Designing an antibody Fv against a STAS/SEC14 domain protein

The surface this binder covers is mostly helical, with a bit of loop at its edge. It is rich in leucine and phenylalanine, with histidines and a few charged residues among them. It belongs to a STAS/SEC14 domain-containing protein from a Verrucomicrobiota bacterium, and the sequence may represent just one domain.

Target sequence: MEILPDIQFHEDLHLIVWKPRGILDEAAVNKILADLVRREATAAKPFNRFCDLSAVESFHLTFKYVFHLALHRRLSYAGREPVKSAFYVTHPEAAHIVKIHALLTDFSPLDVKMFEERKAAAKWLGVPVESLTMP

Starting Fv: VH: EVKLVESGGGLVKPGGSLKLSCAASGFKSNKSLMSWVRQTADKRLEWVASIFGEENAMYSGSVKGRFTISRDIARNILYLQMSSLRSEDTAMYYCARQDLARPGYEYWGQGTLVTVSA VL: DVVVTQTPLSLPVSLGDQASISCRSSQSVEEWTGIAFLEWYLQKPGQSPKLLIYKASDRASGVPDRFSGSGSGTDFTLKISRVEAEDLGVYYCFQFTPDSYTFGGGTKLEIK

Co-folded model of the target and the binder:
Amino acid sequence: MEILPDIQFHEDLHLIVWKPRGILDEAAVNKILADLVRREATAAKPFNRFCDLSAVESFHLTFKYVFHLALHRRLSYAGREPVKSAFYVTHPEAAHIVKIHALLTDFSPLDVKMFEERKAAAKWLGVPVESLTMP
Amino acid sequence: EVKLVESGGGLVKPGGSLKLSCAASGFKSNKSLMSWVRQTADKRLEWVASIFGEENAMYSGSVKGRFTISRDIARNILYLQMSSLRSEDTAMYYCARQDLARPGYEYWGQGTLVTVSA
Amino acid sequence: DVVVTQTPLSLPVSLGDQASISCRSSQSVEEWTGIAFLEWYLQKPGQSPKLLIYKASDRASGVPDRFSGSGSGTDFTLKISRVEAEDLGVYYCFQFTPDSYTFGGGTKLEIK
Repeated sequence: MEILPDIQFHEDLHLIVWKPRGILDEAAVNKILADLVRREATAAKPFNRFCDLSAVESFHLTFKYVFHLALHRRLSYAGREPVKSAFYVTHPEAAHIVKIHALLTDFSPLDVKMFEERKAAAKWLGVPVESLTMP
Repeated sequence: EVKLVESGGGLVKPGGSLKLSCAASGFKSNKSLMSWVRQTADKRLEWVASIFGEENAMYSGSVKGRFTISRDIARNILYLQMSSLRSEDTAMYYCARQDLARPGYEYWGQGTLVTVSA
Repeated sequence: DVVVTQTPLSLPVSLGDQASISCRSSQSVEEWTGIAFLEWYLQKPGQSPKLLIYKASDRASGVPDRFSGSGSGTDFTLKISRVEAEDLGVYYCFQFTPDSYTFGGGTKLEIK
């Protein structure tokens, strides 16, 4: 059983860092989003996100799921403060999925961007690059 | 003004093929979900297929492997290629548009009738 | 697959009556965030379906406030506070979750 952490909350930075490993499927995505919604239910404002997709070996996500997820996110954040969602991507399949997600959330409070370097993501999020590192 | 006009319906024998078209005007967006929804004679509605952009298609289980949804964004036309048609595919076929700003099929065409009969 | 059941199948009314239509799904249509992807459509004779309600309770553009949607989980209701002649036709609920996209069987609103 693998016990490596894949999520960290930085309350002082209003930042969640997520680094999934292995197979990224609907169950994994649902779990992180459910945790995020639960935490944001009592928070003063939503968290910005950094998603490190570099350790994902395969993506088991259909377009139907990604479409539904993006619509859900869009409706959940309607009328709320802007939220930055940075994706660290080293893999063409990851880039394709993130592009679809970004297009589907356009003109919403969710601002989705891809990055090939953690340093650039840190600058955009306004956080130290060290805060984006997972063990 | 958004307008959707279906065409290409007709009578076809079981096992046959037919291609439906939906000419769209009054909008131009690669950010809309375009769908086919069919209505059988008993008035039941069934989602058939959807496409986002030109490459991201979804299908109901009842048509997967037999039908292909596609679109030509430059000409603003949505297509449904139907193959291996069965009598249960007999229906009025509507094209419909969902804006990403809010869910729901806000715009529908008038429909085109497909009859699958020996 | 999600099964969606509408009741009643036929709802005879007099003009000015309140009408109530039920939509029940075999599984919750609320995601883990509490958003119900449930819609209501009206199809008048000879016309295409028209969106009335989305997100279970939000009225689409141009829909009069005598239409209201409510419910959660598996049980949803469309109410018409005072039926007018233009409201006659067949009403459908529609659920869409990642598992399936399913219309209810329809409810015909007609004059007694």

Nothing here is measured: the structures are computed, and each effect on binding is a judgment drawn from the modelled interface. Residues are numbered sequentially along each chain, not by an antibody scheme. Binder residues are marked heavy or light.

At the start, the heavy chain covers target Phe63, Phe67 and Leu104, while the light chain lies over target His68, Leu71, His72 and Leu75. Each variant is made from the incumbent, the best design so far, and compared with it.

1. Q: Does light Thr33→Ser, in CDR-L1, weaken binding? A: No, it is predicted to strengthen it. Threonine packs against target His72 and hydrogen-bonds to it, whereas serine, a methyl group smaller, makes only a backbone hydrogen bond there. The neighbours shift too. Light Glu31 gains a backbone hydrogen bond to His72, light Trp32 trades target Ala34 and Val37 for Tyr65 and His68, and light Ile35 leaves target Ser76. The smaller residue may let the loop settle better against the helix. This variant becomes the incumbent.

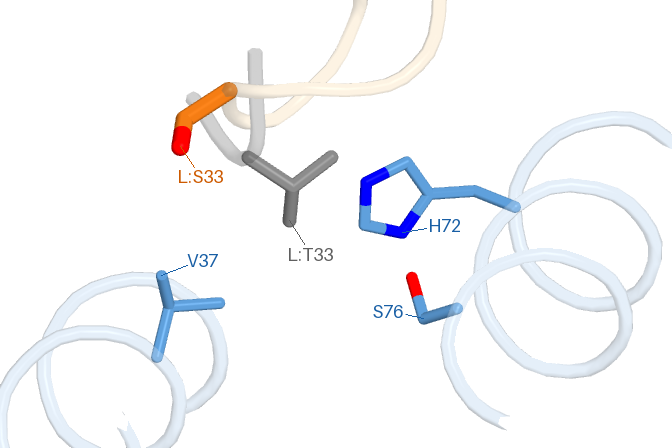
Light Thr33→Ser with target Val37, His72 and Ser76, showing the old side chain in gray, the new in orange and target residues in blue. Only one of the repeated predictions is pictured each time, with dashes for its possible hydrogen bonds; a bond that most other predictions lack is treated as absent in the text.

2. Q: Will the target be bound less tightly after heavy Gln98→Asn, in CDR-H3? A: No, about equally tightly in the prediction. Glutamine only grazes target Phe67 and Leu71, and the shorter asparagine has no lasting contact with the target. A polar amide beside these hydrophobic residues probably offers little to lose. The incumbent stays.

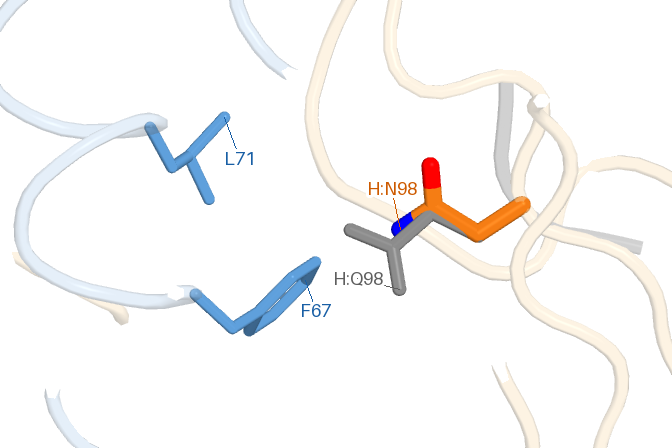
Heavy Gln98→Asn with target Phe67 and Leu71.

3. Q: Is binding preserved in the light Pro98→Ser variant, in CDR-L3? A: Yes, the modelled binding is essentially preserved. Proline rests against target His68, and serine does the same. Apparently neither the ring nor the backbone rigidity it brings is required here. With nothing gained, proline remains.

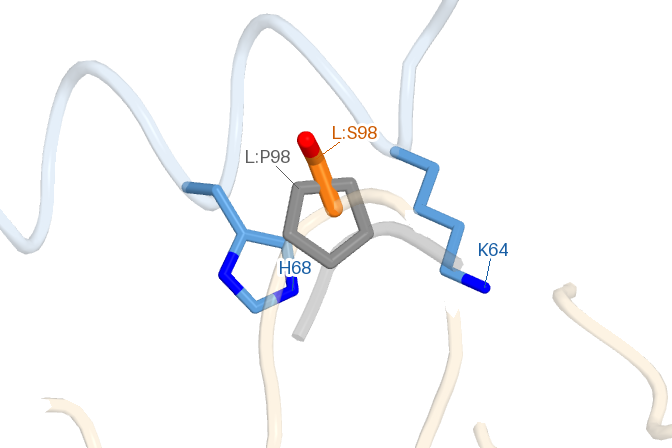
Light Pro98→Ser with target Lys64 and His68.

4. Q: True or false: relative to the incumbent, light Pro98→Trp would favor binding. A: False; it is expected to disfavor binding. Tryptophan keeps proline's contact with target His68 and adds Tyr65. However, light Trp32 loses those same residues and returns to target Ala34 and Val37. Light Glu31 also loses its backbone hydrogen bond to target His72, although light Ser33 gains a hydrogen bond there. The bulky newcomer seems to displace CDR-L1, so its extra contact comes at a neighbour's expense. The mutation is dropped.

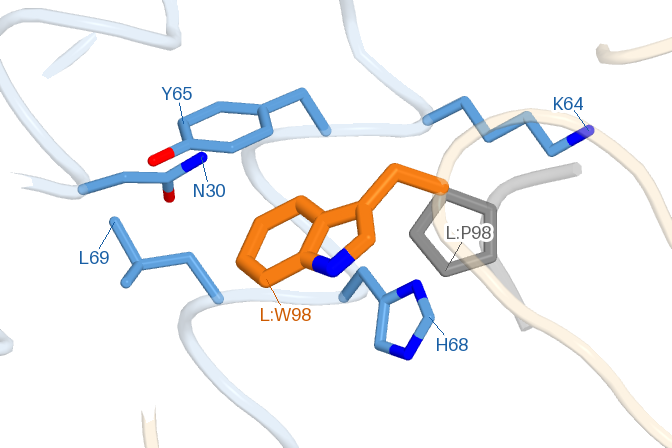
Light Pro98→Trp with target Asn30, Lys64, Tyr65, His68 and Leu69.

5. Q: Does heavy Pro103→Ala, in CDR-H3, weaken binding? A: No, predicted binding looks unaffected. Proline lies against target Leu71 and Leu75, while alanine reaches only Leu71. The Leu75 contact appears dispensable, perhaps because light Ile35 and Lys55 also cover that leucine. The incumbent is unchanged.

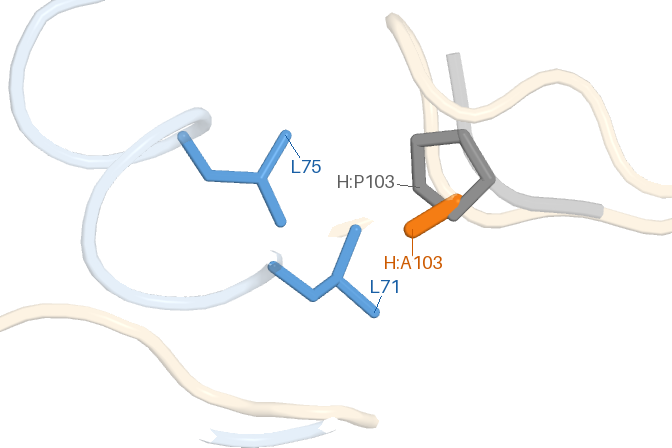
Heavy Pro103→Ala with target Leu71 and Leu75.

6. Q: Will the target be bound less tightly after light Pro98→Glu? A: No, the computed binding is about the same. In place of proline's contact with target His68, glutamate packs against Tyr65 and makes a backbone hydrogen bond to Lys64, but it brings a negative charge near target Glu26. Light Glu31 swaps its backbone hydrogen bond to target His72 for another hydrogen bond and packing there. Light Trp32 picks up target Arg73, while losing Tyr65 and its hydrogen bond to Asn30. Gains and losses plausibly cancel, and proline stays.

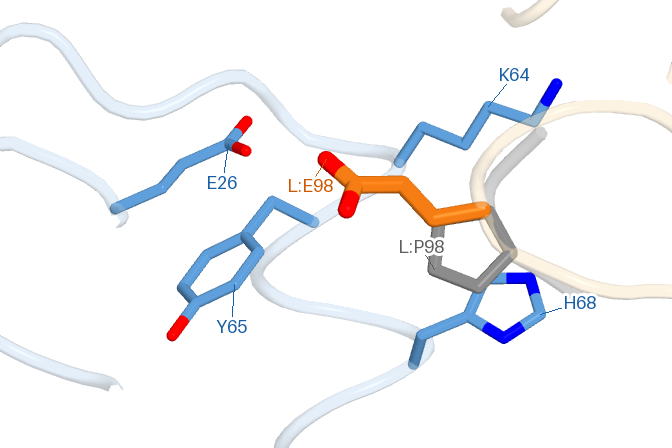
Light Pro98→Glu with target Glu26, Lys64, Tyr65 and His68.

7. Q: Is binding preserved in the heavy Gln98→Phe variant? A: Preserved and improved, according to the prediction. Where glutamine merely brushes target Phe67 and Leu71, phenylalanine packs against both. Light Phe37 also gains contact with target Leu75. An aromatic ring probably fills this hydrophobic space better than either amide does. This variant, which retains light Ser33, becomes the incumbent.

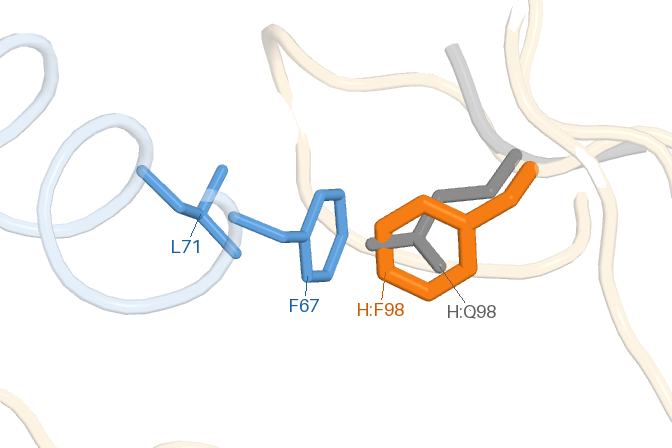
Heavy Gln98→Phe with target Phe67 and Leu71.

8. Q: True or false: relative to the incumbent, heavy Phe98→Tyr would favor binding. A: False; predicted binding is about level. With its added hydroxyl, the ring loses its packing on target Phe67 and Leu71 and only skims the latter. Meanwhile heavy Leu100 reaches Leu71, light Phe96 moves from Leu71 to Phe67, and light Ser33 gains a backbone hydrogen bond to target His72. These adjustments may compensate, which suggests that either ring can serve and that direct contacts are only part of the benefit. Phenylalanine is kept.

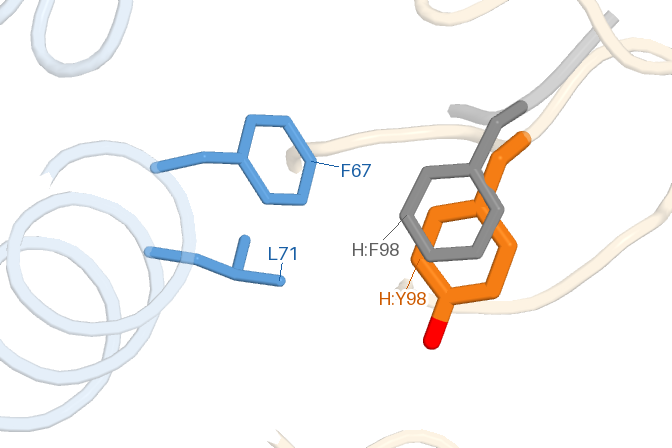
Heavy Phe98→Tyr with target Phe67 and Leu71.

9. Q: Does heavy Leu33→Phe, in CDR-H1, weaken binding? A: No, binding looks much the same in the model. Leucine sits against target Phe67, and phenylalanine touches Phe63 as well. The added reach may be worth little because heavy Phe52, Asn56 and Met58 already cover Phe63. Leucine stays.

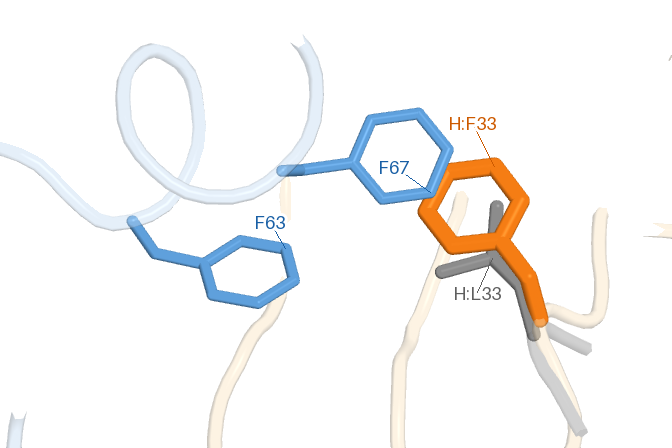
Heavy Leu33→Phe with target Phe63 and Phe67.

10. Q: Will the target be bound less tightly after heavy Phe52→Met, in CDR-H2? A: Yes, it is predicted to be bound less tightly. Both side chains pack against target Phe63, Leu103 and Leu104, so the contacts alone do not explain the loss. A flat, rigid ring may suit this hydrophobic patch better than a flexible chain. The incumbent keeps phenylalanine.

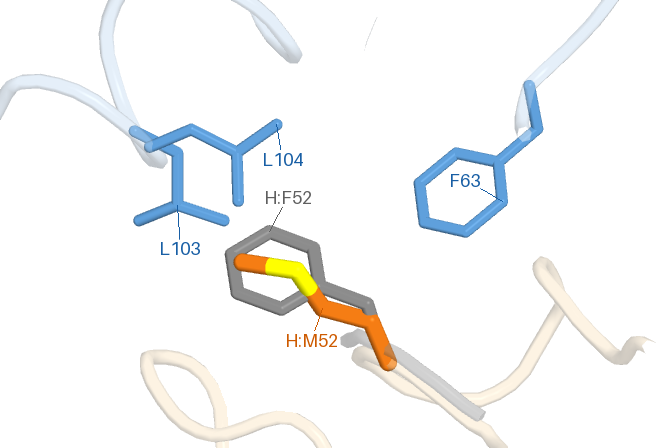
Heavy Phe52→Met with target Phe63, Leu103 and Leu104.

11. Q: Is binding preserved in the heavy Leu33→Ile variant? A: Yes, it is expected to be essentially preserved. Isoleucine meets target Phe67 as leucine does. Elsewhere, light Ser33 gains a backbone hydrogen bond to target His72, and heavy Lys31 loses touch with target Leu103. Taken with the phenylalanine result, this suggests that the position accepts hydrophobic side chains of several shapes. The incumbent stands.

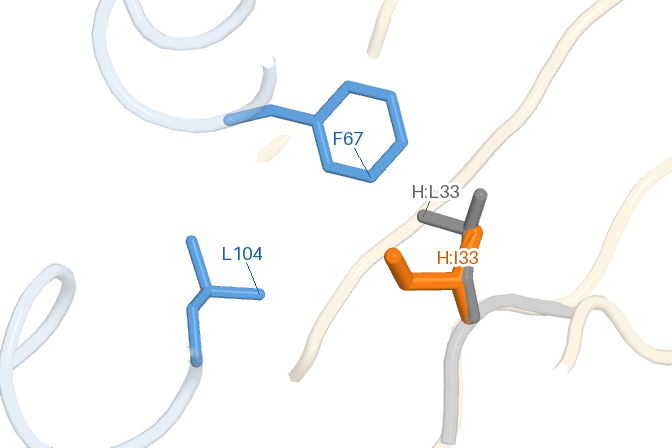
Heavy Leu33→Ile with target Phe67 and Leu104.

12. Q: True or false: relative to the incumbent, light Tyr101→Phe, in CDR-L3, would favor binding. A: False; the prediction is that it would disfavor binding. Tyrosine packs against target Lys64 and His68 and hydrogen-bonds to His68. Phenylalanine, lacking the hydroxyl, keeps only Lys64. Light Trp32 also loses target Tyr65 and its hydrogen bond to Asn30, and heavy Lys31 leaves target Leu103. New contacts from heavy Leu100 to target Leu71, and from light Ser33 to target His72, do not make up the difference. The hydroxyl's bond to His68 is the likeliest thing missed, and tyrosine is retained.

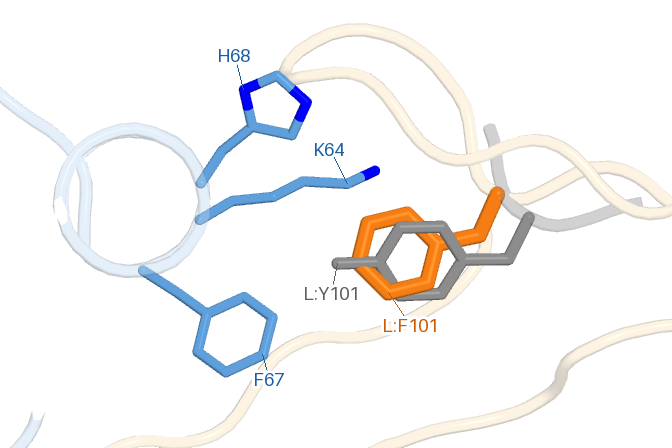
Light Tyr101→Phe with target Lys64, Phe67 and His68.

13. Q: Does heavy Pro103→Leu weaken binding? A: Yes, in the model it does. Leucine touches target Leu71 and Leu75, just as proline does, but light Phe37 loses contact with both. Since alanine is tolerated, the trouble is more likely added bulk than the loss of proline's ring: leucine seems to crowd out its light-chain neighbour. Proline remains.

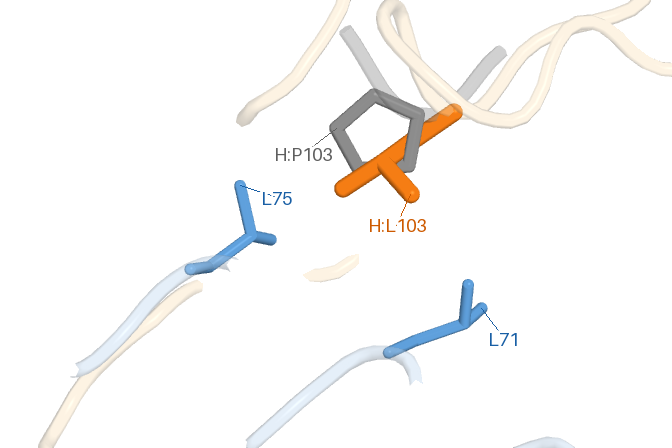
Heavy Pro103→Leu with target Leu71 and Leu75.

14. Q: Will the target be bound less tightly after heavy Leu100→Trp, in CDR-H3? A: Yes, weaker binding is predicted. Leucine fits against target Phe67, Arg74 and Leu104. Tryptophan keeps these and adds Leu71, which light Phe96 gives up. A similar handover is harmless in the heavy Phe98→Tyr variant, so it is an incomplete explanation, and the large ring may simply fit poorly. The mutation is not kept.

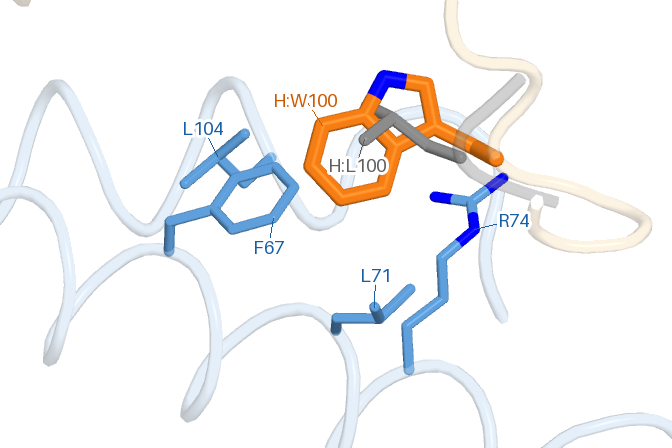
Heavy Leu100→Trp with target Phe67, Leu71, Arg74 and Leu104.

The best design overall is light Thr33→Ser + heavy Gln98→Phe. It is predicted to bind far better than the starting Fv, and its interface is modelled with confidence.

Final Fv: VH: EVKLVESGGGLVKPGGSLKLSCAASGFKSNKSLMSWVRQTADKRLEWVASIFGEENAMYSGSVKGRFTISRDIARNILYLQMSSLRSEDTAMYYCARFDLARPGYEYWGQGTLVTVSA VL: DVVVTQTPLSLPVSLGDQASISCRSSQSVEEWSGIAFLEWYLQKPGQSPKLLIYKASDRASGVPDRFSGSGSGTDFTLKISRVEAEDLGVYYCFQFTPDSYTFGGGTKLEIK

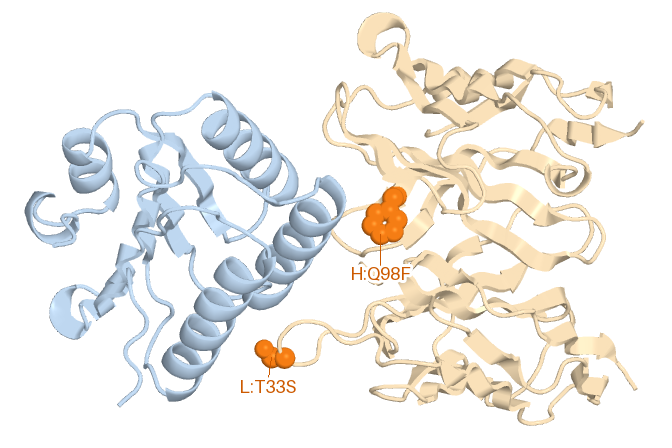
The final complex, with the target pale blue, the binder pale orange and the side chains that differ from the start as orange spheres.

What does this target want from a binder? The predictions favor close hydrophobic cover of target Phe63, Phe67, Leu71, Leu75 and Leu104. That means an aromatic ring at heavy 98, phenylalanine over methionine at heavy 52, and leucine over tryptophan at heavy 100. Heavy 33 accepts leucine, isoleucine or phenylalanine, while heavy 103 is best kept small, as proline or alanine.

Around target His68 and His72, the predictions favor the hydrogen-bonding tyrosine at light 101 and serine over threonine at light 33, with light Trp32 lying against target Tyr65 and His68. Light 98 tolerates proline, serine or glutamate. The salt bridge from heavy Lys31 to target Asp106 is present in both the starting and final models, but no variant tests it.

What the predictions disfavor is removing the hydroxyl at light 101, giving up the ring at heavy 52, and adding too much bulk at light 98, heavy 100 or heavy 103, where a large side chain appears to take over target surface that a neighbour already covers.